Editing an antibody Fv against a bacterial antibiotic biosynthesis monooxygenase

The target was a bacterial protein annotated as an antibiotic biosynthesis monooxygenase, possibly just one domain of it.

Target sequence: MITRVVKLTIDSHHVEEFIKTFESKQKDIAKFAGCQKVELLYDVACPNILYTISHWDTEDHLQDYRDSGFFEDTWTTVKKLFAGKPEAWSLKQVEA

Starting Fv: VH: DVQLQESGPSLVKPSQTLSLTCSVTGDSISKSPWSWIRKFPGNRLEYMGYVRKDGSAFYNPSLKSRISITRDTSKNQYYLDLNSVTTEDTATYYCANENLEYWGQGTLVTVSA VL: DIVLTQSPATLSVTPGNSVSLSCRASQSVKVNLHWYQQKSHESPRLLIKYADELVSGIPSRFRGRGRGTRFRLSINSVETEDFGMYFCQQSDSRITTFGGGTKLEIK

Predicted complex (target, then binder):
Amino acid sequence: MITRVVKLTIDSHHVEEFIKTFESKQKDIAKFAGCQKVELLYDVACPNILYTISHWDTEDHLQDYRDSGFFEDTWTTVKKLFAGKPEAWSLKQVEA
Amino acid sequence: DVQLQESGPSLVKPSQTLSLTCSVTGDSISKSPWSWIRKFPGNRLEYMGYVRKDGSAFYNPSLKSRISITRDTSKNQYYLDLNSVTTEDTATYYCANENLEYWGQGTLVTVSA
Amino acid sequence: DIVLTQSPATLSVTPGNSVSLSCRASQSVKVNLHWYQQKSHESPRLLIKYADELVSGIPSRFRGRGRGTRFRLSINSVETEDFGMYFCQQSDSRITTFGGGTKLEIK
Repeated sequence: MITRVVKLTIDSHHVEEFIKTFESKQKDIAKFAGCQKVELLYDVACPNILYTISHWDTEDHLQDYRDSGFFEDTWTTVKKLFAGKPEAWSLKQVEA
Repeated sequence: DVQLQESGPSLVKPSQTLSLTCSVTGDSISKSPWSWIRKFPGNRLEYMGYVRKDGSAFYNPSLKSRISITRDTSKNQYYLDLNSVTTEDTATYYCANENLEYWGQGTLVTVSA
Repeated sequence: DIVLTQSPATLSVTPGNSVSLSCRASQSVKVNLHWYQQKSHESPRLLIKYADELVSGIPSRFRGRGRGTRFRLSINSVETEDFGMYFCQQSDSRITTFGGGTKLEIK
């Protein structure tokens, strides 16, 4: 299980537009093979900082999504709304 | 409009390599994955694999030792090579886009002595 | 591999009547199940994507439903151009698979 976290700093004038765009795509992301869940969160203190959290069965599944034409089109659309460099992490739960 | 067209020989001898070309117009093959599918006599469809944006490929494990999918982005073409064919590889071969929405017309390849 | 079992293998119908085709998956594919039509000497034509989304340009007499392991394609008031083969396809695993098909033929 891979948890993919992406931190996006959005132009404060375009936060509502970004949220609507992401929500229109969120169900489509969840349809990719190996995708278990997709969430959008905002930083309470800085609401123009948003996080996407997605869960993938394997690194290969995440890479297949990131290689897709869907991802290419989505990223091209949303990067116009960024006010800062995106940051991303691919994480595994620490096993007890 | 995305269009795909398969080309290659219609007859291949056993033990040889089956080689096909898919020519794509109306989209760039460098932007997304592109697939090969075949249909056997009796209407069974088999997904063979795809080539990724970076030129690497994913293959159906049933074919992994025999299959190669490659591309030439300058010609907007991608290719199927299937090694060591037998009569069981006789099928209609299709190329298709990532989501299998656009398909080529299909080309029948007969493997016969 | 995820096995898709289609039934019936052949379905005979008089034009104007309605039919329903079945696709059963060996494990849950969520909504990642798609329906194709293939007529003789033609390439597969995508009709329904993601269980119930009608593809642009496909007549509204086609309707998909289902989730998990059980899916159906309905054709309301079958027309003469609807005869041919129908396949389901799953995209929930890295290796996409197809059902064995249902032949829709004139009664």

The site had two parts: an acidic, mostly helical stretch from D57 to E72, and a segment running from helical K31 through a loop to the strand residue Q36. Numbering is sequential along each chain, not by an antibody scheme. All structures and binding effects here were model predictions, and experiments might show otherwise.

At the start, the heavy chain faced the target's D64 to E72. The light chain covered the target's K31 segment and reached D60, H61 and D64 through light R94. Each trial edited the incumbent, the best design up to that point.

1. For the variant with heavy S32P and light S91R, predicted affinity fell relative to the incumbent. Heavy S32, in CDR-H1, had only grazed the target's D67 and G69, and light S91, in CDR-L3, had grazed A33. The variant could not be placed confidently on the target. Proline may have distorted its loop, or arginine may have been too bulky, but the sparse contacts did not say which. Both edits were dropped.

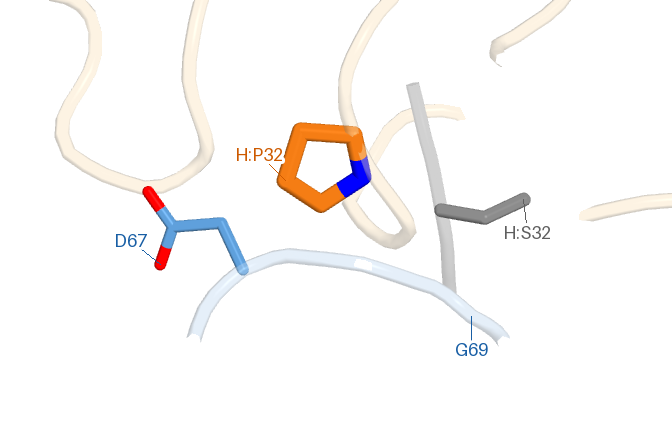
Heavy S32P near the target's D67 and G69, with the old side chain gray, the new one orange and target residues blue. The close-ups each come from a single predicted structure, whose polar contacts are dashed; the text counts only contacts that most of the models share.

2. With light E53G and light S91K, modelled affinity was neither raised nor lowered. Glycine gave up the salt bridge from light E53, in CDR-L2, to the target's K31, while lysine brushed A33 just as serine had. The bridge therefore seemed dispensable, unless the lysine made up for it. The incumbent stayed.

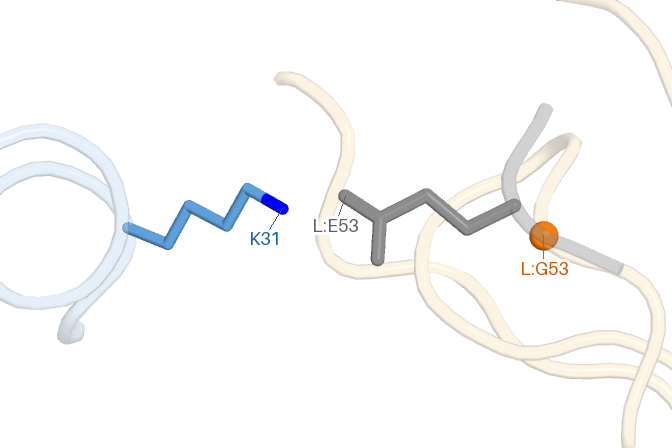
Light E53G beside the target's K31.

3. Grafting heavy Y50P and light N32V onto the incumbent left its predicted grip about the same. Heavy Y50, in CDR-H2, lost its hydrogen bond to the target's D64. Light N32, in CDR-L1, had hydrogen-bonded to the backbone of the target's K31, which valine merely touched. Neither bond appeared essential, perhaps because water competes well for such partners. Neither edit was kept.

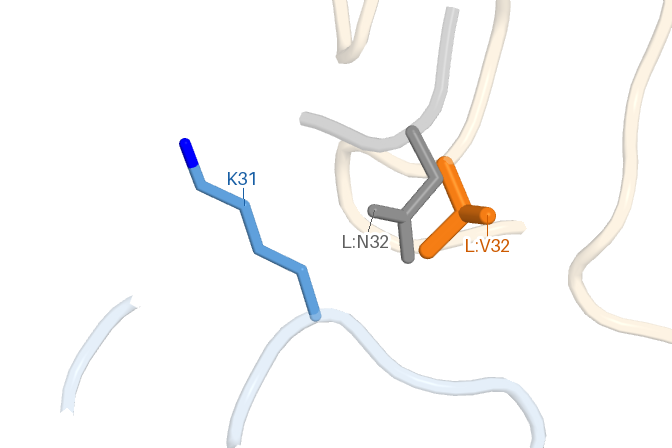
Light N32V beside the target's K31.

4. Heavy S32G with heavy Y50F was expected to weaken binding sharply. No reliable pose emerged, and the pair was discarded. Phenylalanine lacked the hydroxyl that had bonded to the target's D64, but trial 3 had lost that bond with little consequence. Suspicion thus leaned toward the glycine, which may have loosened CDR-H1 next to the target's D67 and G69.

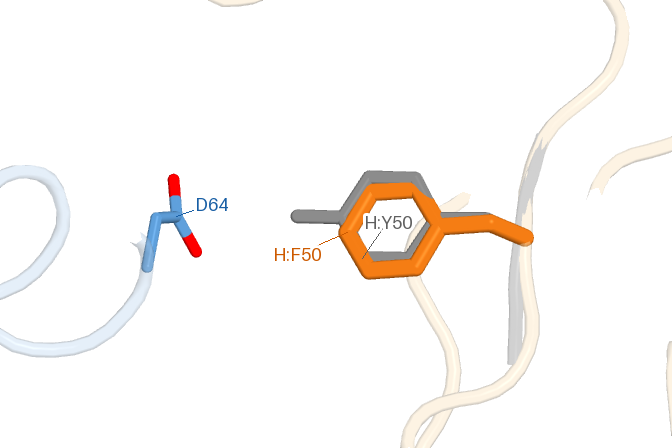
Heavy Y50F near the target's D64, with the variant laid onto the earlier design's pose.

5. Introducing heavy P33S and heavy K53R lowered predicted binding. Heavy P33 had lain lightly against the target's D67, S68 and G69. Heavy K53, in CDR-H2, had hydrogen-bonded to the R66 backbone, packed against D67 and formed a salt bridge with E72. The variant's placement was uncertain. Arginine preserved the charge, so losing proline's rigidity was a plausible cause, though an untested one. The incumbent stood.

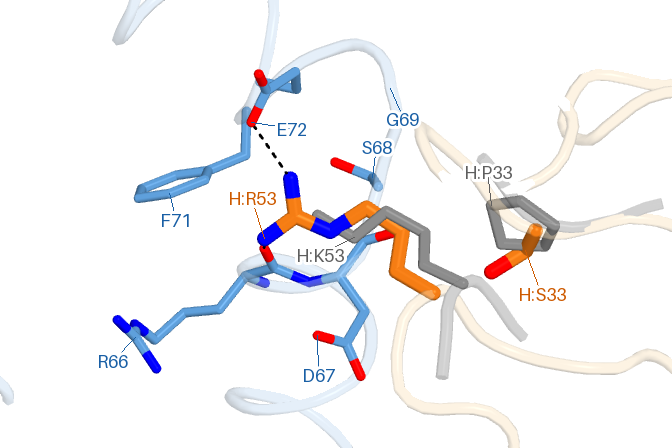
Heavy K53R and P33S with the target's R66 to G69, F71 and E72.

6. Heavy S32G with heavy K53L came out as a probable large impairment. Leucine could supply neither the lysine's salt bridge to the target's E72 nor its hydrogen bond to the R66 backbone, and no convincing pose was found. Since the glycine had also been present in trial 4, either edit could have been responsible. Both were set aside.

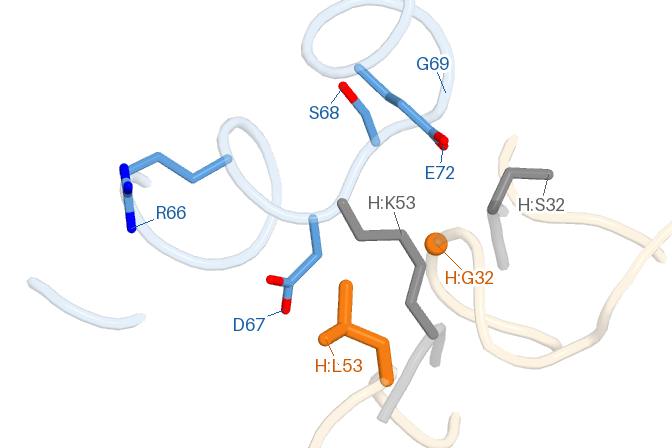
Heavy K53L and S32G with the target's R66 to G69 and E72.

7. For the heavy R52Y variant, computed affinity fell steeply. This single edit in CDR-H2 removed a salt bridge to the target's D64 and left the complex without a dependable pose. The acidic helix apparently needed a long, positive side chain here, for which a neutral ring was a poor substitute. The arginine stayed.

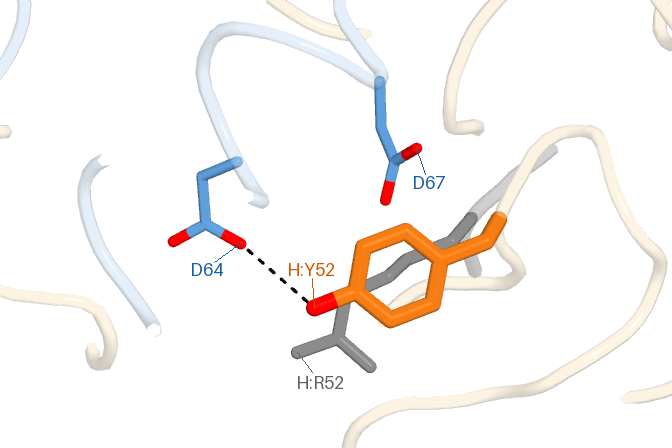
Heavy R52Y near the target's D64 and D67.

8. With heavy Y50F and light Y50D, predicted affinity was greatly lowered. The heavy tyrosine had bonded to the target's D64, and the light one, in CDR-L2, had packed against K31. The binder's position became uncertain. Aspartate complemented lysine in charge but probably could not replace a ring lying along its hydrocarbon stem. Heavy Y50F had now featured in two large losses, though never alone. Neither edit went forward.

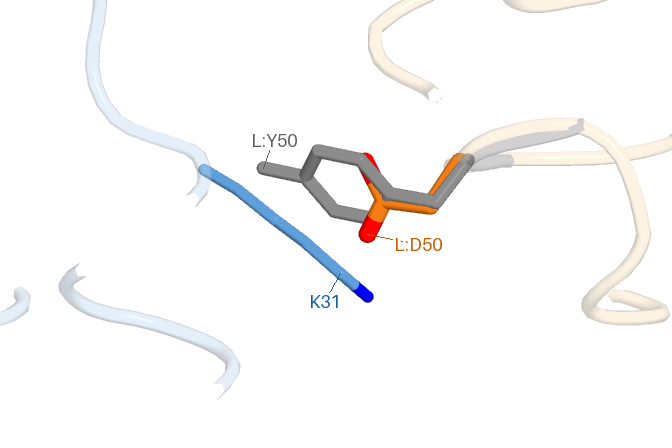
Light Y50D near the target's K31, with the variant laid onto the earlier design's pose.

9. Putting light D92Y into the incumbent improved its modelled grip. The CDR-L3 aspartate had scarcely reached the target's A33 and G34. Tyrosine packed against A33 and H61, hydrogen-bonded to D57 and made a backbone hydrogen bond with H61. Nearby, light K30 gained a salt bridge to D57, and light N32 packed against A33. The ring seemed to join the two parts of the site, and removing a negative charge near D57 probably helped too. This variant became the incumbent.

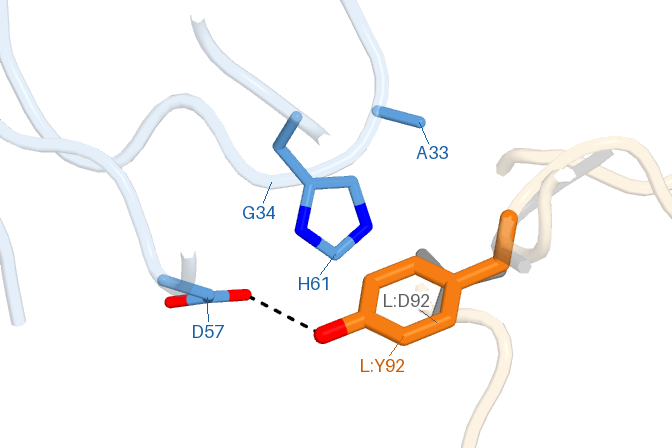
Light D92Y with the target's A33, G34, D57 and H61, with the old binder laid onto the new pose.

10. Heavy S32A with light K30R was expected to improve binding. The CDR-L1 arginine retained the lysine's salt bridge to the target's D57, while alanine brushed G69 and no longer reached D67. These small changes did not explain the gain. Arginine may have paired better with the carboxylate, and alanine may have suited its loop better than proline or glycine. Both edits were carried forward.

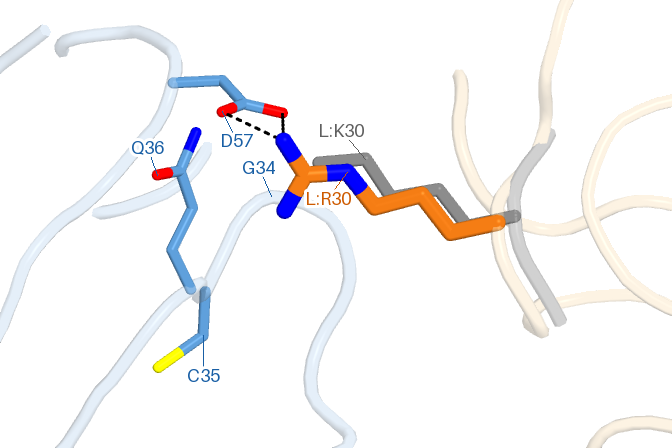
Light K30R with the target's G34, C35, Q36 and D57.

11. Introducing heavy K31H and heavy E98T greatly reduced predicted binding. Heavy K31, in CDR-H1, had rested against the target's E72, and heavy E98, in CDR-H3, had hydrogen-bonded to the G69 backbone. The variant had no trustworthy pose. Histidine is mostly uncharged and threonine is short, so either might have failed its partner. The incumbent was retained.

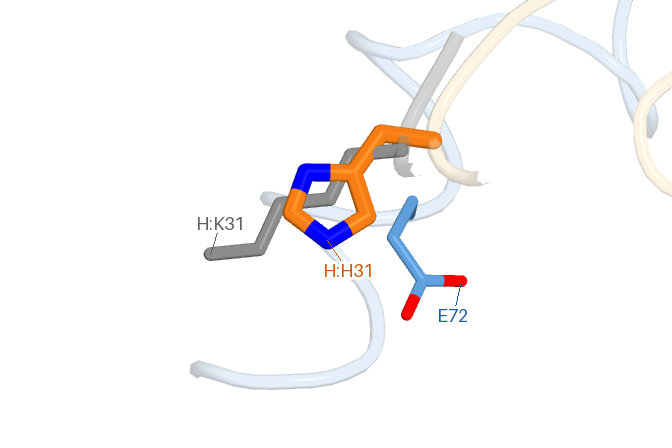
Heavy K31H beside the target's E72.

12. Heavy Y50L with light E53K registered as a probable severe impairment. By now heavy Y50 only skimmed the target's D64, whereas light E53 both packed against the target's K31 and formed a salt bridge with it. No well-defined complex was obtained. Given that glycine had been tolerated at light 53, repulsion between two lysines was a likelier cause than the missing bridge, although the leucine could not be excluded. The pair was dropped.

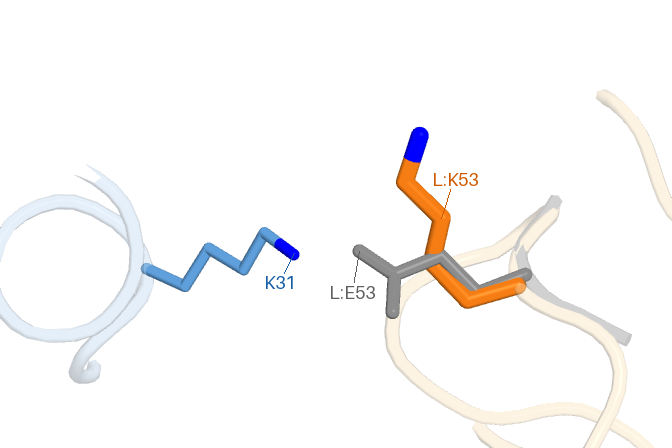
Light E53K beside the target's K31.

13. For the heavy E98I variant, modelled affinity dropped a long way. Isoleucine could not reproduce the glutamate's hydrogen bond to the target's G69 backbone, and the pose became unreliable. As a lone edit, it suggested that this spot needed a hydrogen-bond acceptor with enough reach, which also fitted the threonine result in trial 11. The glutamate remained.

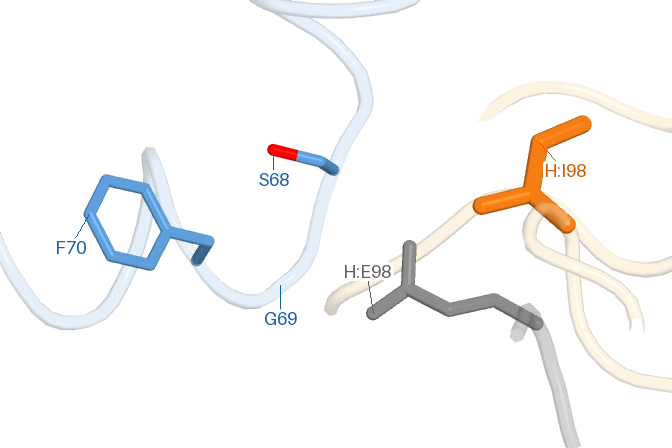
Heavy E98I with the target's S68, G69 and F70.

14. With heavy P33K and heavy R52N, predicted affinity was much lower. Heavy P33 had packed against the target's S68, and the lysine instead formed a salt bridge with D64. Heavy R52, which in this incumbent paired with D67, gave way to an asparagine that only hydrogen-bonded to it. Light N32 also picked up a hydrogen bond to the target's K31 backbone. The new bonds apparently did not repay the loss of the proline's packing, the arginine's charge, or both. The edits were not kept.

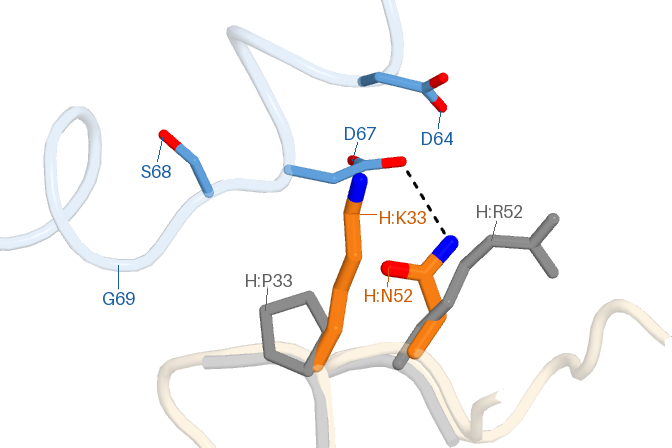
Heavy P33K and R52N with the target's D64, D67, S68 and G69.

15. Grafting heavy Y50F and heavy K53R onto the incumbent tightened its predicted grip. Phenylalanine made no lasting target contact, but the tyrosine had been only marginally in touch with D64. At heavy 53, lysine had hydrogen-bonded to the backbones of R66 and S68, packed against D67 and formed a salt bridge with E72. Arginine bonded to the backbones of R66 and D67 and packed against D67 and E72, without the bridge. Its broad guanidinium may have fitted this surface better, though neither edit was isolated. Both had appeared in losing variants, so those losses probably reflected their companion edits or the earlier background. Both were kept.

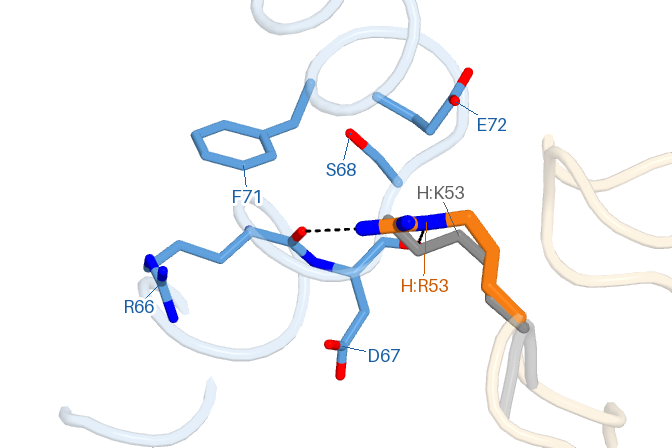
Heavy K53R with the target's R66, D67, S68, F71 and E72.

The design from trial 15 was the best overall, carrying heavy S32A, Y50F and K53R with light K30R and D92Y. It was predicted to bind far better than the starting Fv, and its interface was modelled with confidence.

Final Fv: VH: DVQLQESGPSLVKPSQTLSLTCSVTGDSISKAPWSWIRKFPGNRLEYMGFVRRDGSAFYNPSLKSRISITRDTSKNQYYLDLNSVTTEDTATYYCANENLEYWGQGTLVTVSA VL: DIVLTQSPATLSVTPGNSVSLSCRASQSVRVNLHWYQQKSHESPRLLIKYADELVSGIPSRFRGRGRGTRFRLSINSVETEDFGMYFCQQSYSRITTFGGGTKLEIK

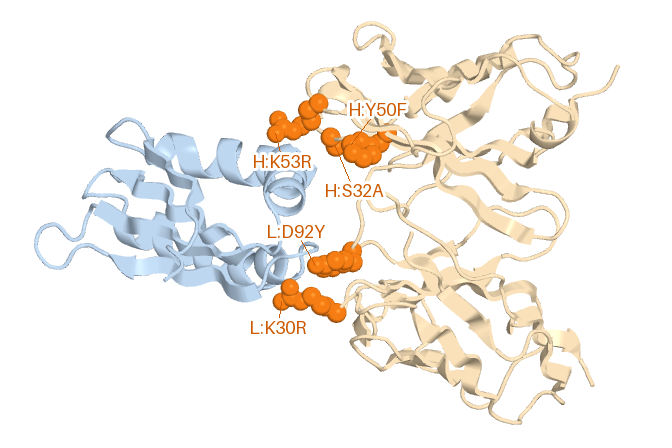
The whole final complex, with the target pale blue, the binder pale orange and side chains that differ from the start as orange spheres.

For this target, the predictions favored positive side chains facing the acidic stretch: light R30 at D57, light R94 at D60 and D64, and heavy R52 at D67, with heavy R53 bonding to the neighboring backbone. They also favored tyrosine at light 92, against the target's D57 and H61, and glutamate at heavy 98, reaching the G69 backbone. Single edits supported the choices at heavy 52, heavy 98 and light 92, while light R94 was never varied. Paired edits suggested, less firmly, keeping heavy P33 against S68, a small alanine at heavy 32 and an aromatic ring at light 50 against the target's K31. Heavy 50 did not seem to need its hydroxyl.

The predictions argued most clearly against neutral replacements for heavy R52 and a hydrophobic one for heavy E98. More tentatively, they disfavored glycine or proline at heavy 32, leucine at heavy 53 and a positive charge at light 53, opposite the target's K31.